User: The target is a DUF2958 domain-containing protein from Acidobacteriota: MQLLTGELRASIPRLYSQEHVRLDERIVHAKFFFPAGNWTWFVTEGEEEDRDYRMFGFVIGFEEEWGYFSLNELESISAHGWTVERDIHFEPGKFADVIESFRKERGL

The starting antibody Fv is: VH: QVQLKESGPGILQPSQTLSLTCSFSGFSFLKPFMGFSWIRQPSGKGLEWLAHIRWNNKKYYNPSLKSRLKISKDTSNNQVFLKITSVDTADTATYYCVQRTIAYWGQGTSVTVSS VL: DIVLTQSPGSLAVSLGQRATISCRASESVLGLAFDSLHWYQQKPGQPPKLLIYRASIRQSGIPDRFSGSGSRTDFTLTINPVEADDVATYYCQQSLGGRSTFGAGTKLEIK

Computed backbone of the complex, before any changes:
């Protein structure tokens, strides 16, 4: 499946454009997940970079942290026929609300 | 392939500064955070976390070791460093570098502080 | 600092039986999304090996006879059935925020 649509590329703010916005108030524009590995990526910023697209957001994997990741890295993830997918039902919203909903879905 | 290698002096004398280097390569996937920790283990004893450095250069230290610790990184050379000042025999241990995002551990480097 | 108390310090279990190891945190290890509590196996002369992360998720390549449970402050590693290859020391770790602590370890032996 296509992770970054043309619409997402157009709507996601550029890297560093929100330096004065608190992380919990930034809008999450996309959610990616790896079905086989319990990894989730919430994207708040992104920018074309060489032959890649560099993103900033919140990553849930072994640990949970804010950081950078690339489209090429996400597209390279594969295990047992599974690849990273885009949550097509995801509605953009403030990170504080998105993470609260995420926790509720998991009984936390 | 993924590699994480610690290097250090092997043997020191008390009061010297211990300098450790972690060199890494082959991290080609799931690098949303390039965060690294230093952990040590005296022979036959438990694990002790020492320090952590995040992608944004934010640094965290074990409070029991107070200001004796300094962690730093050189991202252009894929290296992370730890310094421990004023060592004594209690600092004798195997020292591990850990890529924290994927919990990947190096093989460790043995350090002995002897008079 | 969050103190992790493991119990027992050591145990001996017959092959094929269940082993249960407890880790209790002095305060909640719940982060924004999950409990930041992990389990490692360490054999002599080797670095620790990740078994379970985020309280209950098995690392890739770990047999399903290893399982983790618990939340907030009380966590359990279960090995069922115990096999000879499981002789090792087991550690819990919390990594909430930027800092981390380990439990003192639990030695597992075959009876």
């Amino acid at each position: 499946m296509q992770l970054l649509t043309g619409e997402l590329r157009a709507s996601i703010p550029r890297l560093y454009s929100q330096e004065h916005v608190r992380l919990d108030e930034r809008i999450v524009h996309a959610k990616f997940f790896f079905p086989a590995g319990n990894w989730t990526w919430f994207v708040t910023e992104g920018e074309e970079e060489d032959r890649d697209y560099r993103m900033f957001g919140f990553v849930i994997g072994f640990e949970e942290e804010w950081g950078y990741f690339s489209l090429n890295e996400l597209e390279s993830i594969s295990a047992h026929g599974w690849t990273v997918e885009r949550d097509i039902h995801f509605e953009p919203g403030k990170f504080a609300d998105v993470i609260e909903s995420f926790r509720k879905e998991r009984g936390l | 392939q993924v590699q994480l290698k610690e290097s250090g002096p092997g043997i020191l004398q008390p009061s010297q500064t211990l300098s450790l280097t972690c060199s890494f390569s082959g991290f080609s996937f799931l690098k949303p955070f390039m965060g690294f920790s230093w952990i040590r283990q005296p022979s036959g004893k438990g694990l002790e976390w020492l320090a952590h450095i995040r992608w944004n250069n934010k640094k965290y230290y074990n409070p029991s070791l107070k200001s004796r610790l300094k962690i730093s990184k050189d991202t252009s050379n894929n290296q992370v460093f730890l310094k421990i000042t004023s060592v004594d025999t209690a600092d004798t241990a195997t020292y591990y570098c850990v890529q924290r995002t994927i919990a990947y551990w190096g093989q460790g480097t043995s350090v002995t502080v002897s008079s | 600092d969050i103190v992790l108390t493991q119990s027992p310090g050591s145990l001996a279990v017959s092959l094929g039986q269940r082993a249960t190891i407890s880790c209790r945190a002095s305060e909640s290890v719940l982060g924004l999304a999950f409990d930041s509590l992990h389990w490692y196996q360490q054999k002599p002369g080797q670095p620790p090996k990740l078994l379970i992360y985020r309280a209950s998720i098995r690392q890739s390549g770990i047999p399903d006879r290893f399982s983790g449970s618990g939340s907030r402050t009380d966590f359990t590693l279960t090995i069922n059935p115990v096999e000879a290859d499981d002789v090792a020391t087991y550690y819990c770790q919390q990594s909430l925020g930027g800092r981390s602590t380990f439990g003192a370890g639990t030695k597992l032996e075959i009876k």

Every structure and binding effect discussed here is a computational prediction, not a measurement. Antibody residues carry H: or L: and are numbered sequentially along each chain, while target residues have no prefix. What does L:A33->H do?

Advisor: The predicted effect is negative. In CDR-L1, alanine sits against I60, I99 and F102. Histidine keeps the backbone hydrogen bond to E64 but trades I60 and F102 for F58 and E64, suggesting a poorer fit to this hydrophobic patch.

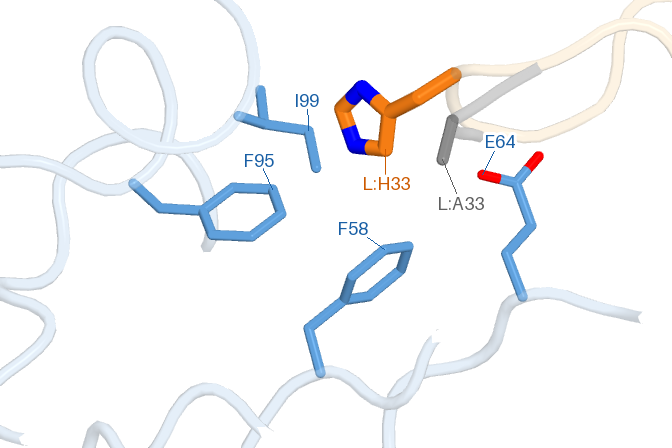
L:A33->H near F58, E64 and I99, with the old side chain gray, the new orange and target residues blue. Only one of the repeated predictions is pictured each time, with dashes for its possible hydrogen bonds; the text follows the consensus of the predictions, so the two can differ.

User: What about L:F34->P?

Advisor: It scores far below the parent sequence. Phenylalanine lies against I60, E63 and E64, whereas the variant has no reliable placement. Proline removes the aromatic ring and constrains the backbone, and either could matter.

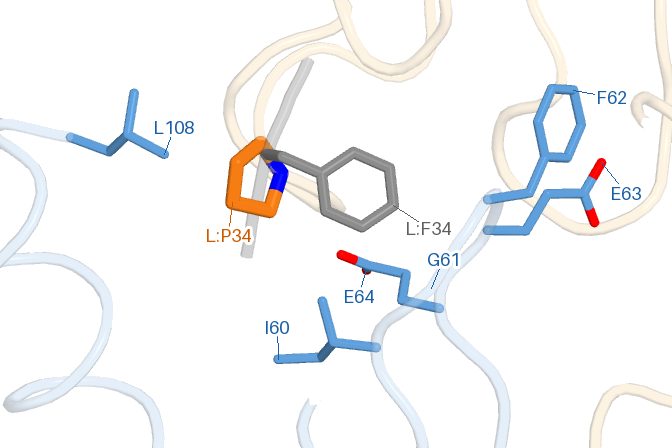
L:F34->P overlaid on the earlier pose near I60, E63 and E64.

User: And L:I57->N, in CDR-L2?

Advisor: The predicted effect is about neutral, so the parent sequence stays. Isoleucine touches N38 and asparagine makes no stable contact, so that touch seems dispensable.

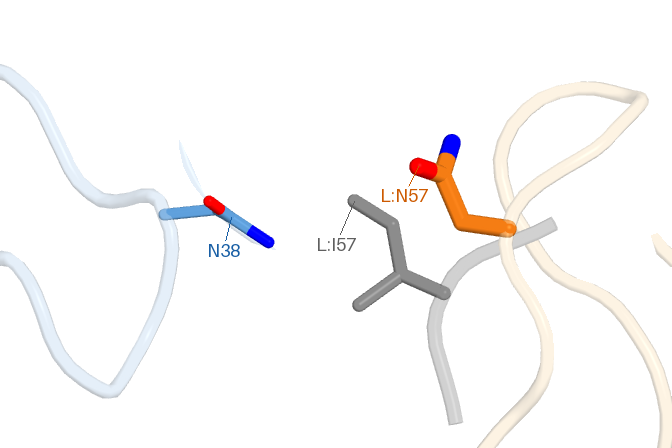
L:I57->N beside N38.

User: How does L:I57->F compare?

Advisor: It too scores level with the parent sequence. Phenylalanine preserves the N38 contact, and the position appears tolerant of both size and polarity.

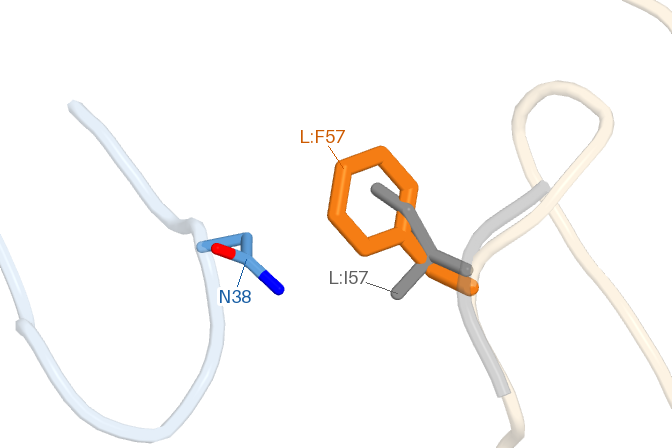
L:I57->F beside N38.

User: What happens with L:L30->W, L:H38->Q and L:Y53->Q?

Advisor: The modelled interface holds roughly steady, and none is kept. Tryptophan rests on R103, which leucine only grazes. Both glutamines maintain contact with F62, though L:Y53's hydrogen bond to the G37 backbone disappears. Gains and losses may cancel.

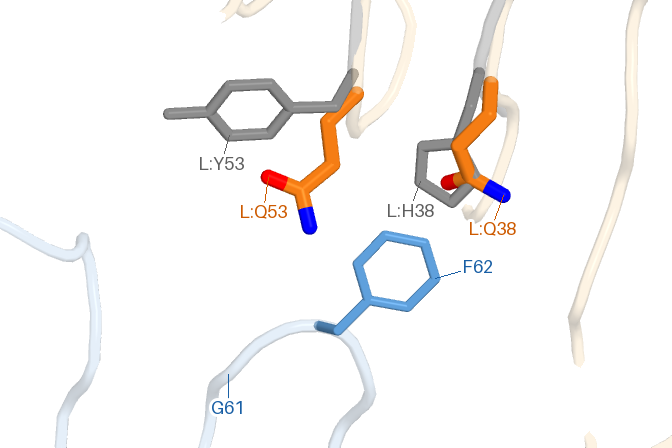
L:Y53->Q and L:H38->Q near G61 and F62.

User: How about H:A103->L with L:A33->W?

Advisor: The modelled interface deteriorates. Leucine meets F62 as alanine does, and tryptophan adds F42 to the existing contacts, but H:L30 and H:F33 lose some of theirs. The added bulk may shift the antibody, though neither edit is isolated.

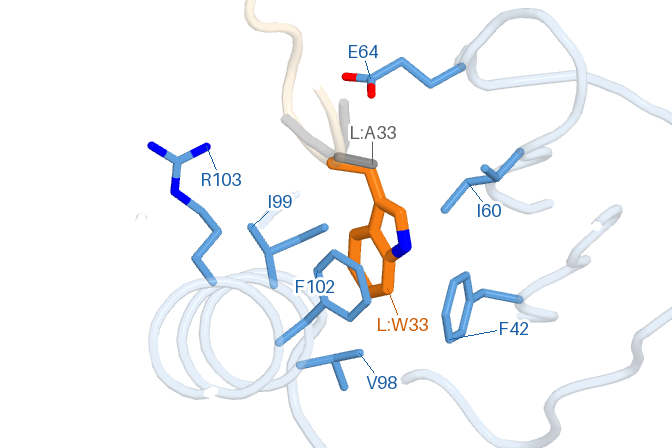
L:A33->W among F42, I60, I99 and F102.

User: What do L:G31->Y, L:F34->L and L:R54->Y do together?

Advisor: Their predicted effect is strongly negative, and no dependable pose emerges. L:G31 only brushes E64, but the edits also remove L:F34's ring and the arginine that hydrogen-bonds to the N38 and G61 backbones. Their shares cannot be separated.

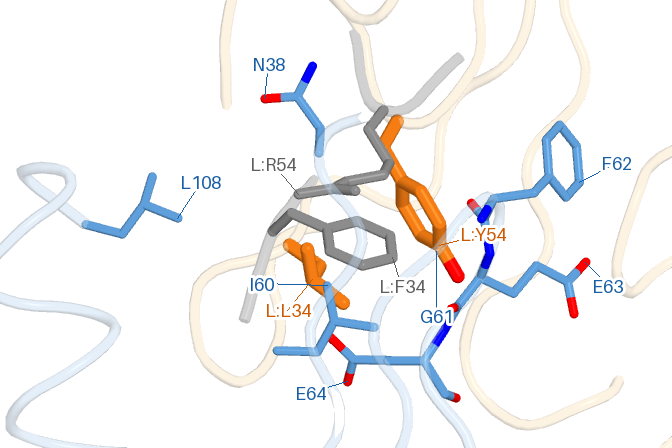
L:F34->L and L:R54->Y overlaid on the earlier pose near N38, I60 and G61.

User: And H:R54->N, in CDR-H2?

Advisor: The modelled interface improves greatly, and this becomes the parent sequence. A salt bridge with E65 gives way to a hydrogen bond, while H:F33 leaves V59 and G67 for W39, W41 and L74. The shorter side chain may let that ring settle into a hydrophobic cluster, outweighing the lost charge pair.

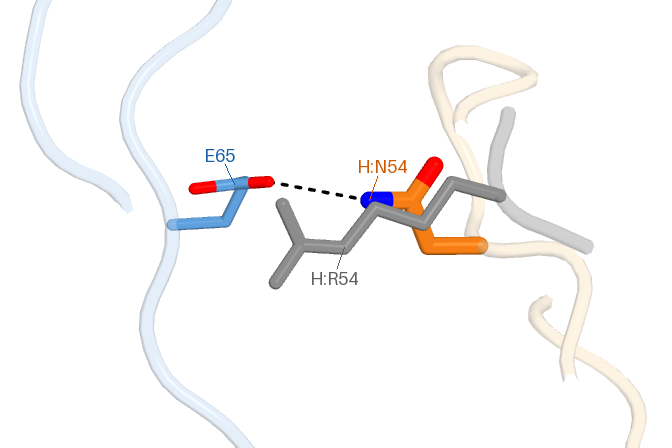
H:R54->N beside E65.

User: What comes of L:G31->I with L:D35->G?

Advisor: The variant scores far below the new parent sequence and lacks a trustworthy pose. L:G31 only skims E64 and R103, and L:D35 skims L108, so contacts explain little. Moving a glycine may disturb the shape of CDR-L1.

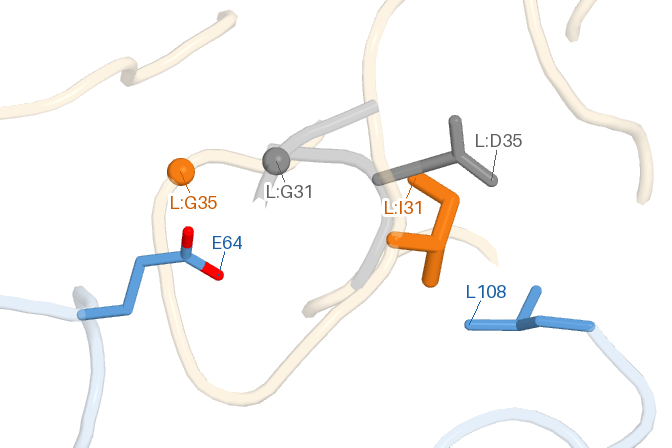
L:G31->I and L:D35->G overlaid on the earlier pose near E64 and L108.

User: What about H:F33->Y, L:L30->I and L:Y53->W?

Advisor: The predicted effect is negative. Tyrosine gains a hydrogen bond to W41 but loses L74. Tryptophan touches N38 instead of hydrogen-bonding to it, and isoleucine loses a faint R103 contact. A hydroxyl may suit the hydrophobic cluster poorly, but it is not tested alone.

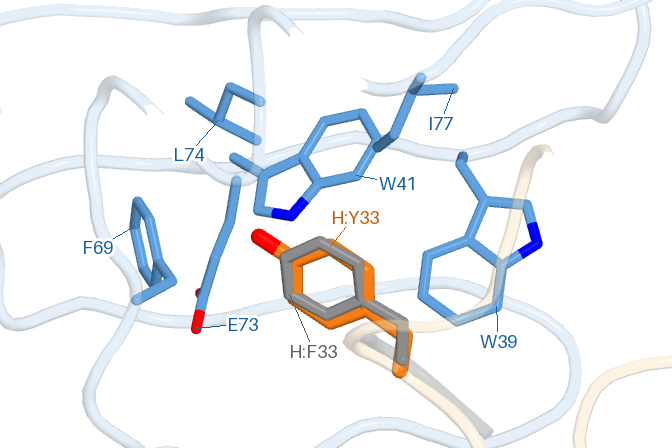
H:F33->Y among W39, W41, F69, L74 and I77.

User: How do H:F33->L, H:R100->L and L:R54->F fare?

Advisor: The modelled interface deteriorates sharply. H:L33 loses W39, F69 and L74, and H:L100 gives up the E63 salt bridge and scarcely reaches F62. L:F54 touches I60 but cannot donate arginine's hydrogen bonds. Any of these losses could contribute.

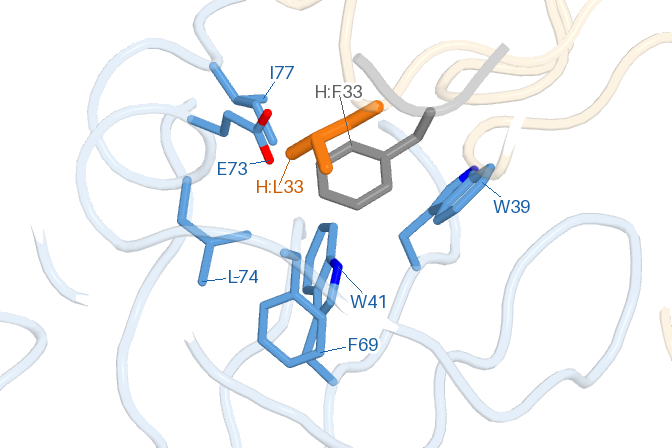
H:F33->L among W39, W41, E73 and I77.

User: And L:A33->L alone?

Advisor: It scores below the parent sequence. Leucine adds I99 and R103 to alanine's contacts, but H:N56 loses its hydrogen bond to the W66 backbone. As with histidine and tryptophan, a larger residue here seems to unsettle contacts elsewhere.

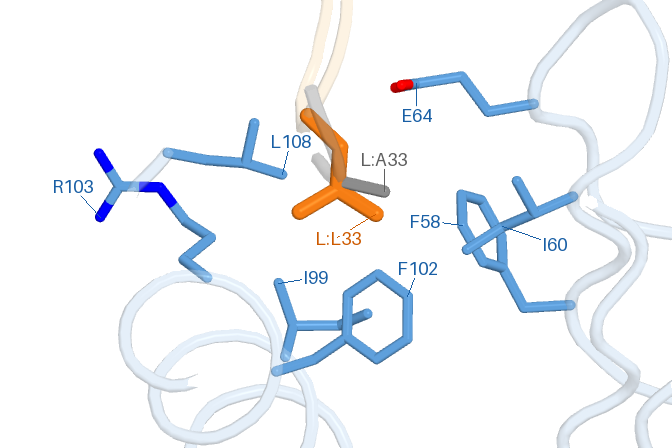
L:A33->L among I60, I99, F102 and R103.

User: What do H:N56->Q and H:R100->I do?

Advisor: The predicted effect is positive, and both enter the parent sequence. The longer glutamine keeps the W66 backbone bond, adds hydrogen bonds to E65 and the Y68 backbone, and touches G67. Isoleucine lies against F62 and E63 without arginine's salt bridge. That bridge appears dispensable, though neither edit earns the credit alone.

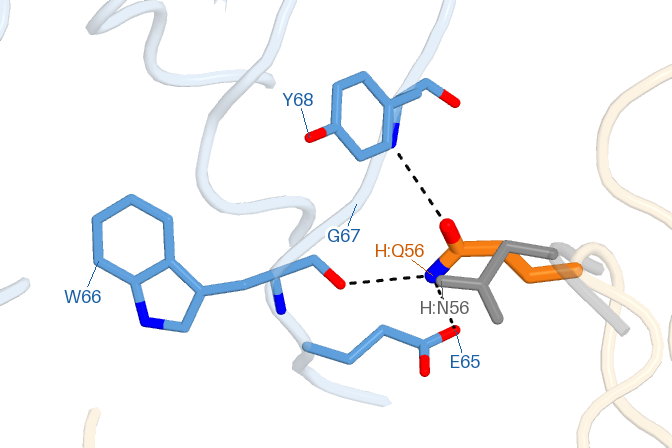
H:N56->Q beside E65, W66, G67 and Y68.

User: How about H:F33->H, H:Y60->F and L:R54->Y?

Advisor: This variant scores far below the parent sequence. Histidine hydrogen-bonds to W41 but loses F69, E73, L74 and I77, and H:F60 drops a marginal E65 contact. L:Y54 bonds to the G61 and E63 backbones but releases N38. The new polar contacts probably cannot repay the lost hydrophobic packing.

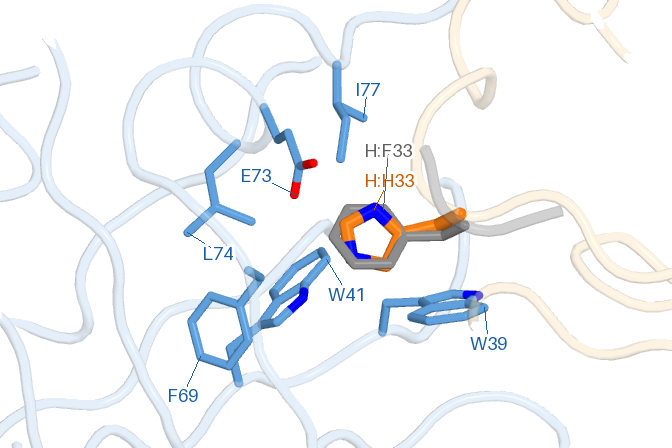
H:F33->H among W39, W41, F69 and L74.

User: And H:F33->K, L:A33->G and L:F34->L?

Advisor: The predicted effect is strongly negative. Lysine keeps none of H:F33's contacts, glycine loses I60 and F102, and leucine leaves I60 and E63 for F102. Both light-chain backbone bonds to E64 survive, suggesting they are insufficient without the side-chain packing.

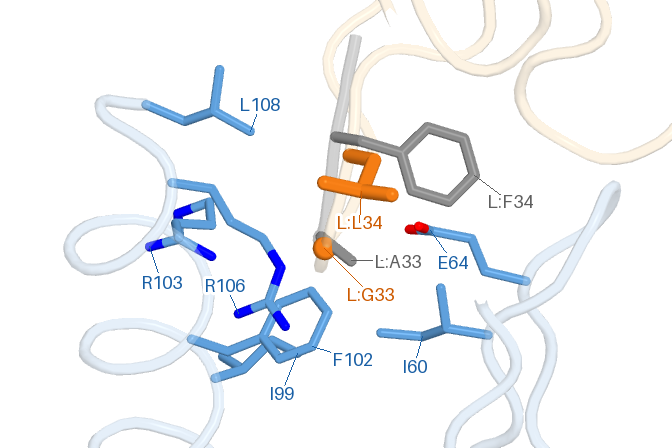
L:F34->L and L:A33->G near I60, E64 and F102.

User: What happens with H:G35->S, H:W55->R and H:I102->G?

Advisor: The modelled interface improves, and all three are kept. Serine gains a hydrogen bond to E63. Arginine exchanges tryptophan's V59 and E65 contacts for an E73 salt bridge and a bond to the Y68 backbone, while H:Q56 releases E65 and W66. Neither H:I102 nor its replacement makes steady contact. The new polar pairings plausibly suit this acidic surface, but no edit is isolated.

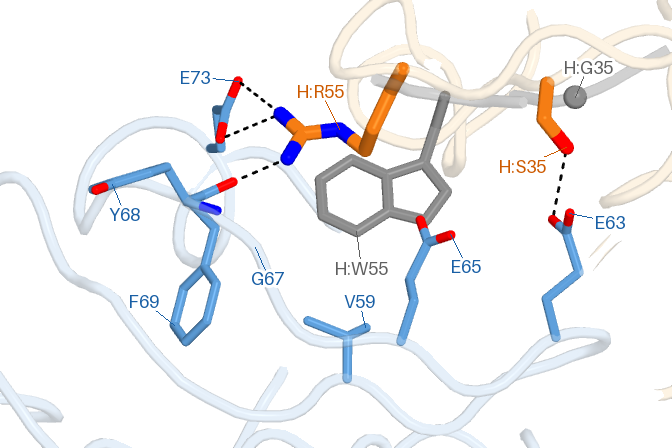
H:W55->R and H:G35->S near E63, Y68 and E73.

User: Which design is best overall?

Advisor: This latest variant, which scores far above the start and has a confidently predicted interface. It carries H:G35->S, H:R54->N, H:W55->R, H:N56->Q, H:R100->I and H:I102->G: VH: QVQLKESGPGILQPSQTLSLTCSFSGFSFLKPFMSFSWIRQPSGKGLEWLAHINRQNKKYYNPSLKSRLKISKDTSNNQVFLKITSVDTADTATYYCVQITGAYWGQGTSVTVSS VL: DIVLTQSPGSLAVSLGQRATISCRASESVLGLAFDSLHWYQQKPGQPPKLLIYRASIRQSGIPDRFSGSGSRTDFTLTINPVEADDVATYYCQQSLGGRSTFGAGTKLEIK

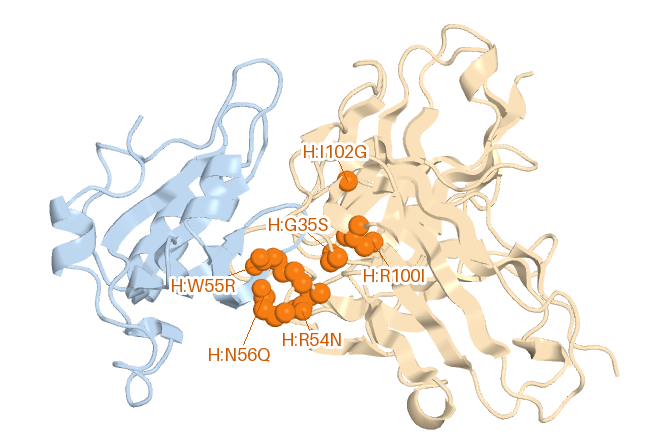
The final complex, with the target pale blue, the binder pale orange and changed side chains as orange spheres.

User: What does this target want from a binder?

Advisor: The predictions favor phenylalanine at H:33, against W39, W41, F69, L74 and I77, and at L:34, against I60, E63 and E64. They favor a small alanine at L:33, in a CDR-L1 loop whose backbone bonds to E64, and arginine at L:54 to reach the N38 and G61 backbones.

Along the target's acidic residues, placement seems to matter more than charge. Asparagine at H:54, facing E65, is the clearest predicted gain. Serine at H:35 for E63, arginine at H:55 for E73, glutamine at H:56 for Y68 and isoleucine at H:100 for F62 are supported only in combination. L:57 is tolerant.

The predictions argue against enlarging L:A33 or putting proline at L:34. Every variant replacing H:F33, L:G31 or L:R54 also scores below its parent sequence, although always alongside other edits.